The starting design is a 126-residue nanobody (VHH) modelled against the ParE toxin of the parDE type II toxin-antitoxin system from Flavobacterium nitrogenifigens.

Target sequence: MNYKIIVSPIALTNIEEALEYYILKVSKKVALDFLNDYKKVYKALQINPFYQFHDTNYRYLPFKKFPYVAFFIVDELSKTVFLNAIFHTSQNPEKYPVR

Starting design: QVQLQESGGGLVQAGGSLTLSCAVSGLTSKLGAVGWFRQAPGKEREFVAAITWSDDSTYYTDSVKGRFTISRDNAKNTVFLQMNSLKPEDTAVYYCAASRVFIEERMYDPIFYAYWGQGTQVTVSS

In silico complex, binder last:
Amino acid sequence: MNYKIIVSPIALTNIEEALEYYILKVSKKVALDFLNDYKKVYKALQINPFYQFHDTNYRYLPFKKFPYVAFFIVDELSKTVFLNAIFHTSQNPEKYPVR
Amino acid sequence: QVQLQESGGGLVQAGGSLTLSCAVSGLTSKLGAVGWFRQAPGKEREFVAAITWSDDSTYYTDSVKGRFTISRDNAKNTVFLQMNSLKPEDTAVYYCAASRVFIEERMYDPIFYAYWGQGTQVTVSS
């Protein structure tokens, strides 16, 4: 019943850039907390990915503790989630969910 | 940005040895670590070993300590996994993986590795 997750090169880069930011500008502990928040999103998408559509062709799921949003497409036929991007909510707010 | 190519897999008798190689190319100056994972049929991918790019610190899962050695050749950007005293339970597809950011507490989890090779089969017969 679980969905397969395919993480795009763009989304992987987004995650790595966020990790670099928190390690350099905040702390290793906060970077680990970010990874835990990402893992929770990953697991949620595996179990039930049918979150609401945003103003784009993508569905979205905000991180719980960190100001990031995952954008993804669900292919029901292949039982696959294509995780396409993970954006910081302060970057171009017209592209991200409000509140 | 980083490409990984494994080689050196094959069939070997129990007690034997193999050396796996992972050729690392692309934007290698920003790597945090390169590691090896393995996946046996019907099982999930599991961590085997990792080496950090900055200081060559090495890490191993408990089941391979004392038998496997990870190392690298800085001049050729190649990571090696020397596997000695092989057992049938070491049979798996072995994957090379890389991450730009290394966090020791999360090194066992494959979701934190951004780059993967295609895998090389290792089969250990009794």

The nanobody rests its CDR3 loop against a helical surface of the toxin. With each chain numbered sequentially, binder Arg100 forms salt bridges with target Glu16 and Glu20, binder Glu105 with target Lys28, and binder Asp109 with target Lys39. The binder's Val101, Ile103, Arg106, Ile111, Phe112 and Ala114 cover a largely nonpolar patch that includes the target's Leu12, Leu19, Ile23, Leu32, Leu35, Tyr38 and Tyr42.

All structures and binding changes here are computed predictions, not measurements. Each candidate is made by editing the best nanobody so far, called the template, and is compared with it.

In the V101I/R106K candidate, the predicted interaction with the target is strengthened. Binder Val101 lies against target Leu19 and Glu20, whereas the larger isoleucine meets Glu16 and Leu19. Binder Lys106 keeps the arginine's contacts with target Leu32 and Leu35 and adds a hydrogen bond to Asn36. Elsewhere, binder Asp109 settles against target Lys39, and binder Arg100 loses a backbone hydrogen bond to target Glu16. Neither edit can be credited alone, and both enter the template.

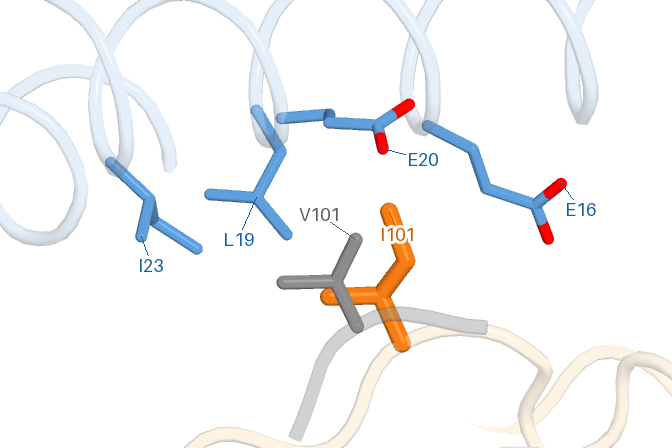
V101I beside target Glu16, Leu19, Glu20 and Ile23, with the old side chain in gray, the new one in orange and target residues in blue. The close-ups each come from a single predicted structure, whose polar contacts are dashed; the text counts only contacts that most of the models share.

The next candidate, R100Y, gives much poorer predicted binding. In the template, binder Arg100 lies along target Glu16, forms a salt bridge with it and hydrogen-bonds to target Thr13. With tyrosine, the nanobody cannot be placed reliably, plausibly because a neutral ring cannot replace the charge pair. The template keeps arginine.

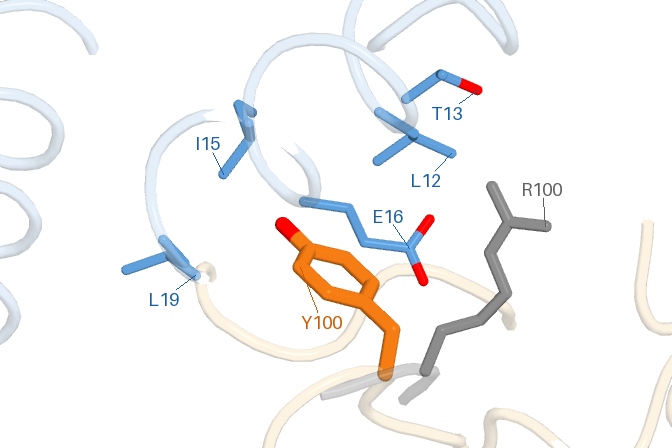
R100Y with target Leu12, Thr13, Ile15, Glu16 and Leu19.

Modelled binding after F112Y is about the same. Either ring contacts target Leu35 and Tyr38, and the tyrosine adds a hydrogen bond to the Leu35 backbone. Binder Ile111 gains contact with target Tyr38, while binder Asp109 loses its close fit against target Lys39. The hydroxyl appears to be accommodated without net benefit, and the template is unchanged.

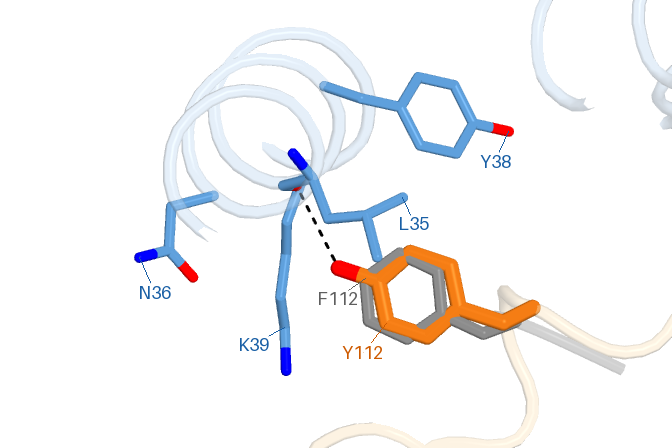
F112Y with target Leu35, Asn36, Tyr38 and Lys39.

As a result of D109L, much of the predicted affinity is lost. Binder Asp109 sits against target Lys39 in a salt bridge, and the leucine candidate has no dependable bound arrangement. Leucine is branched like aspartate but offers the lysine no countercharge, which is the likely cost. The edit is dropped.

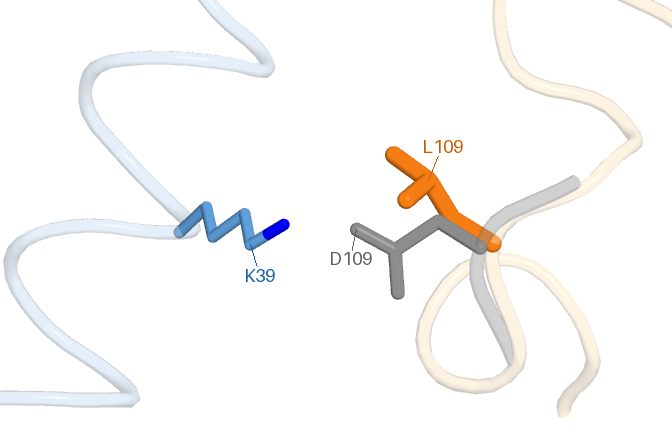
D109L near target Lys39, with the candidate overlaid on the template's pose.

Computed against the template, F112D is strongly negative for binding. The ring of binder Phe112 rests on target Leu35 and Tyr38, and with aspartate there the position of the nanobody becomes uncertain. Since tyrosine is tolerated, this site probably needs a broad nonpolar face, which a small carboxylate that is costly to bury cannot supply. Phenylalanine stays.

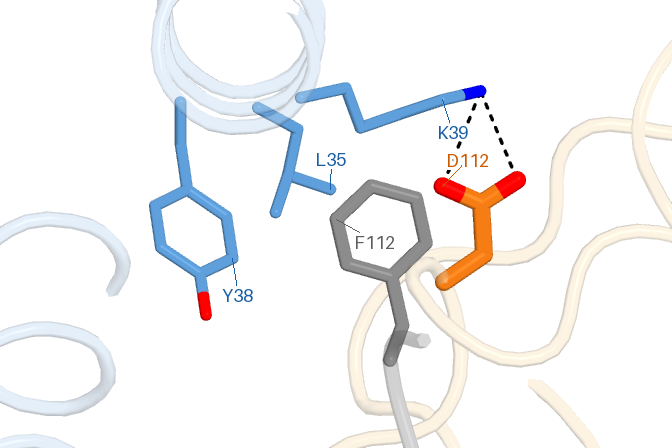
F112D with target Leu35, Tyr38 and Lys39.

The I103V/E105Y candidate is predicted to be sharply affinity-reducing. In the template, binder Ile103 only grazes target Leu19, Ile23, Lys28, Leu32 and Leu35, while binder Glu105 pairs with target Lys28 and leans on Leu32. The candidate yields no reliable complex. Shortening an already loose side chain and removing a salt bridge could each contribute, but their effects are not separated. Neither edit is kept.

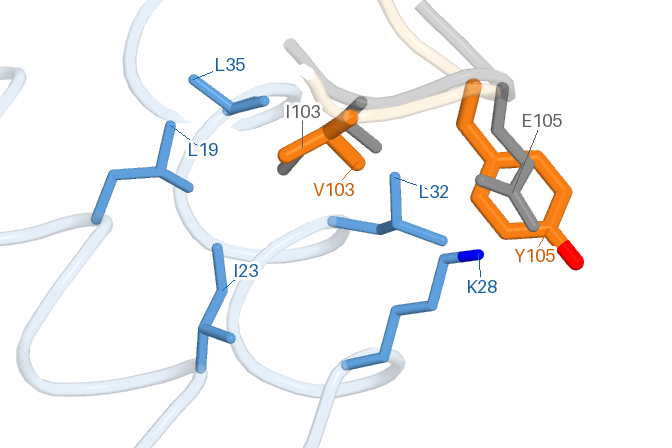
I103V/E105Y overlaid on the template's pose, with target Leu19, Ile23, Lys28, Leu32 and Leu35.

In the I103L candidate, the modelled interaction is strengthened. The glancing contacts of binder Ile103 give way to definite packing of leucine against target Lys28 and Leu32. The two side chains are the same size, but leucine branches farther from the backbone, which may put its bulk closer to the target. Leu103 joins the template.

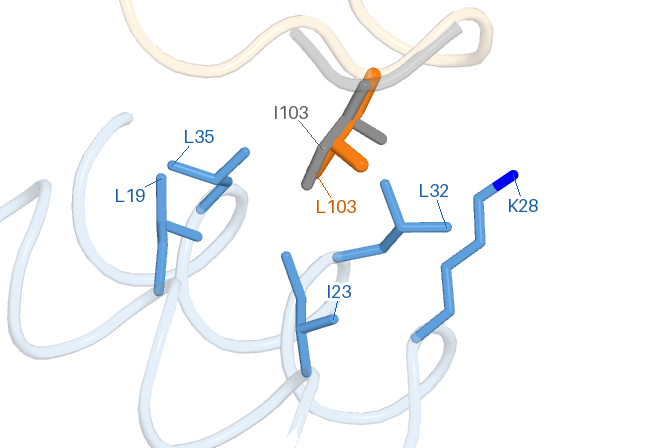
I103L with target Leu19, Ile23, Lys28, Leu32 and Leu35.

For F102L, the prediction is much poorer binding. Neither side chain is in sustained contact with the target. Elsewhere, binder Phe112 loses target Tyr38, although binder Ile111 gains target Leu35, binder Ala114 reaches target Glu16, and binder Arg100 regains its backbone hydrogen bond to that glutamate. Binder Phe102 may support the shape of the loop, but direct contacts do not explain the loss. The edit is dropped.

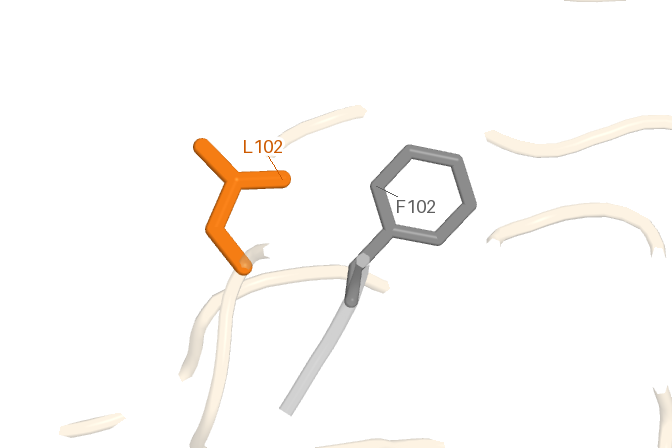
F102L, with no target residue near enough to be drawn.

Predicted binding after M107L is much weaker. Binder position 107 makes no lasting contact with the target as either methionine or leucine, yet binder Phe112 again parts from target Tyr38. This suggests that the methionine helps hold CDR3 in a conformation that presents the ring properly. The template keeps Met107.

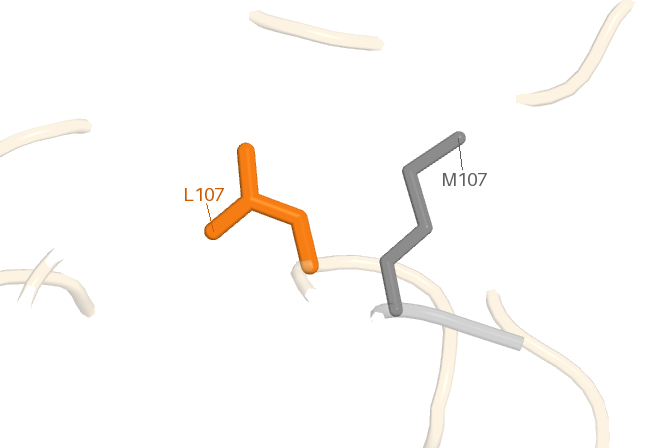
M107L, with no target residue within drawing range.

With D109T, a large share of the expected affinity is lost. The edit removes the carboxylate that binder Asp109 directs at target Lys39, and no trustworthy placement emerges. A small polar residue thus fares as poorly as leucine, pointing to negative charge as the feature that matters. Aspartate stays.

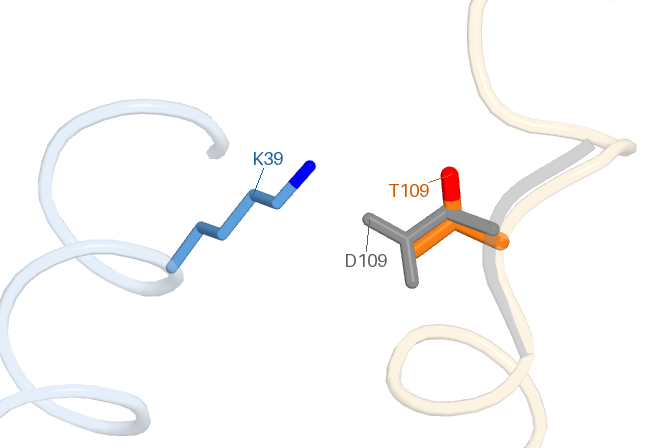
D109T with target Lys39.

R100Y, computed again on the template that now carries Leu103, is strongly negative for binding. Here binder Arg100 has its contact and salt bridge with target Glu16 but no hydrogen bond to target Thr13, and the tyrosine candidate again lacks a reliable placement. The Glu16 pairing is common to both templates, making its removal the likelier cause. The edit is not adopted.

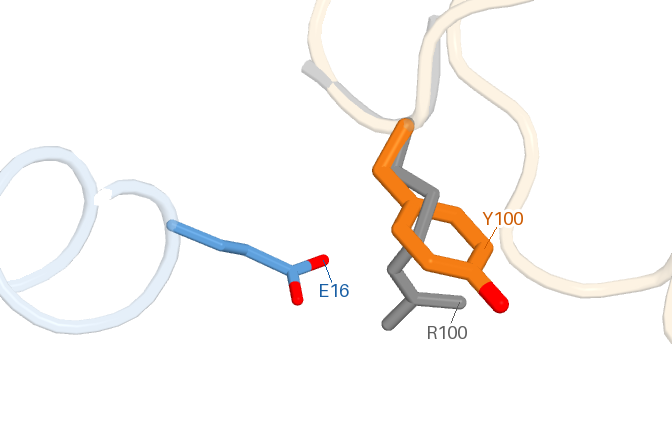
R100Y near target Glu16, with the candidate overlaid on the template's pose.

The I101R/F112Y candidate is classed as strongly affinity-reducing in the prediction. In the template, binder Ile101 fits against target Glu16, Leu19 and Glu20, and binder Phe112 against target Leu35, Tyr38 and Lys39. The candidate's binding mode is uncertain. Because F112Y alone is neutral on an earlier template, suspicion falls on the arginine, which may suit target Leu19 poorly despite the nearby glutamates. Both edits are dropped.

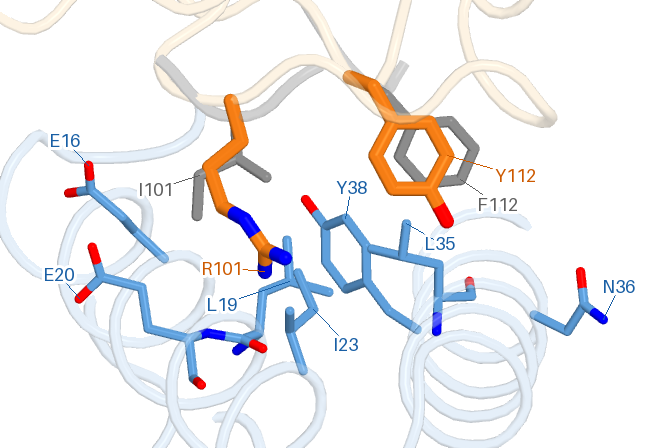
I101R/F112Y overlaid on the template's pose, with target residues including Glu16, Leu19, Glu20, Leu35 and Tyr38.

In the E105I candidate, the predicted interaction is greatly weakened. Binder Glu105's salt bridge with target Lys28 disappears, the isoleucine lies against target Ile23, Lys28 and Leu32, and the nanobody shifts. Binder Lys106 takes over the contact and salt bridge with target Glu16 from binder Arg100, while binder Leu103 replaces Ile101 against target Leu19. The glutamate's charge pair seems to keep the loop in register in a way that nonpolar contact does not. The template retains Glu105.

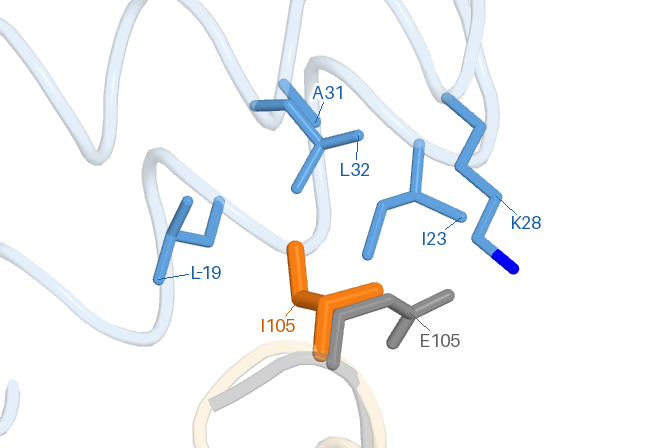
E105I with target Leu19, Ile23, Lys28, Ala31 and Leu32, with the template overlaid on the candidate's pose.

The outcome for R100Q/L103R is much poorer computed binding. Glutamine cannot reproduce the salt bridge from binder Arg100 to target Glu16, and arginine brings a positive charge to where binder Leu103 meets target Lys28 and Leu32. No well-defined complex results. Either edit could be responsible, and neither is carried forward.

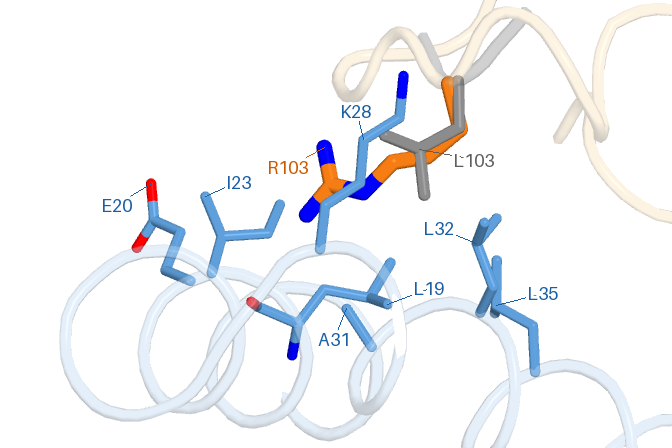
L103R overlaid on the template's pose, with target residues including Leu19, Ile23, Lys28, Leu32 and Leu35.

Predicted binding after S99V is much stronger. Neither serine nor valine at this binder position touches the target consistently, and no contacts change elsewhere, so the interface does not explain the gain. One possibility is that the beta-branched, nonpolar valine steadies the base of CDR3 beside binder Arg100. Val99 enters the template.

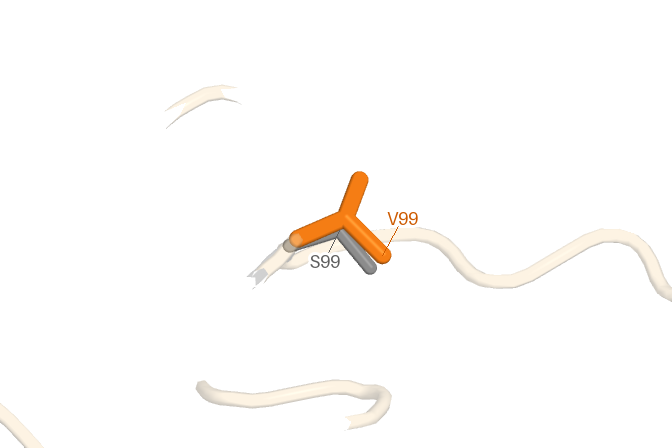
S99V, with no target residue close enough to appear.

As a result of D56G, predicted affinity is essentially neither gained nor lost. This binder position lies in CDR2 and has no persistent contact with the target before or after the edit, consistent with an interface carried by CDR3. The template keeps Asp56.

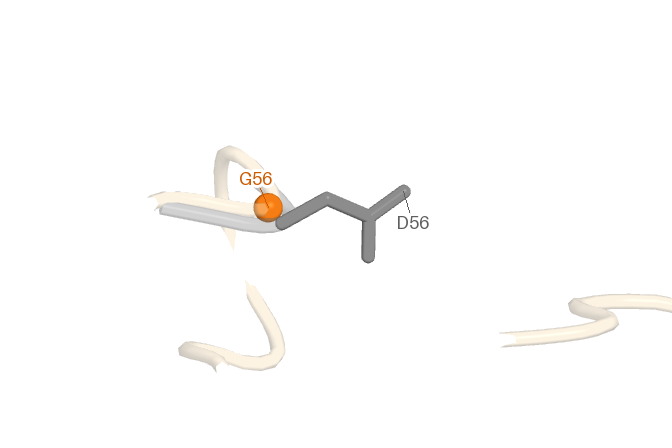
D56G, with no target residue near enough to show.

The best design overall is the S99V candidate, which carries S99V/V101I/I103L/R106K relative to the start. It is predicted to bind far better than the starting design, and its interface is modelled with confidence.

Final design: QVQLQESGGGLVQAGGSLTLSCAVSGLTSKLGAVGWFRQAPGKEREFVAAITWSDDSTYYTDSVKGRFTISRDNAKNTVFLQMNSLKPEDTAVYYCAAVRIFLEEKMYDPIFYAYWGQGTQVTVSS

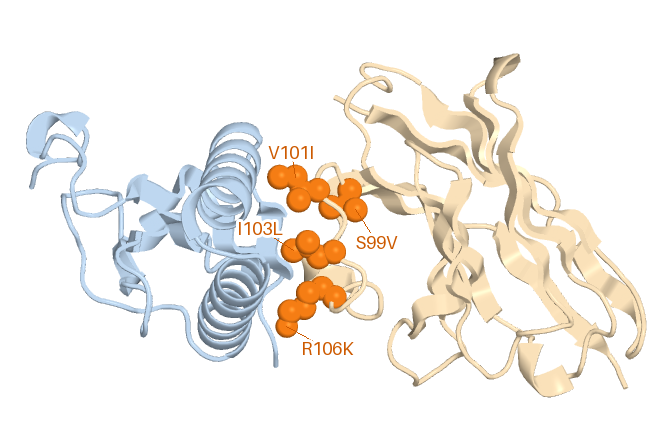
The whole final complex, with the target in pale blue, the binder in pale orange and the side chains that differ from the start as orange spheres.

Against this target, the predictions favor a CDR3 that covers the nonpolar helical surface while matching the charges around it. The charged anchors are binder Arg100 for target Glu16, binder Glu105 for target Lys28, and binder Asp109 for target Lys39. Among them, the favored binder has leucine at 103 against target Lys28 and Leu32, and an aromatic ring at 112, phenylalanine or tyrosine, against target Leu35 and Tyr38. Binder Ile101 and Lys106 are favored as a pair, the first covering target Leu19 and the second lying across target Leu32 and Leu35 to hydrogen-bond with Asn36. Binder Ile111, against target Lys39, Tyr42 and Lys43, and binder Ala114, against target Leu12, complete the interface but remain untested.

Binder residues without direct contacts also matter, with valine favored at 99, phenylalanine at 102 and methionine at 107. The predictions disfavor neutralizing any charged anchor, placing aspartate at 112, and substituting leucine at 102 or 107. They also argue against arginine at 101 or 103, though that evidence comes only from paired edits.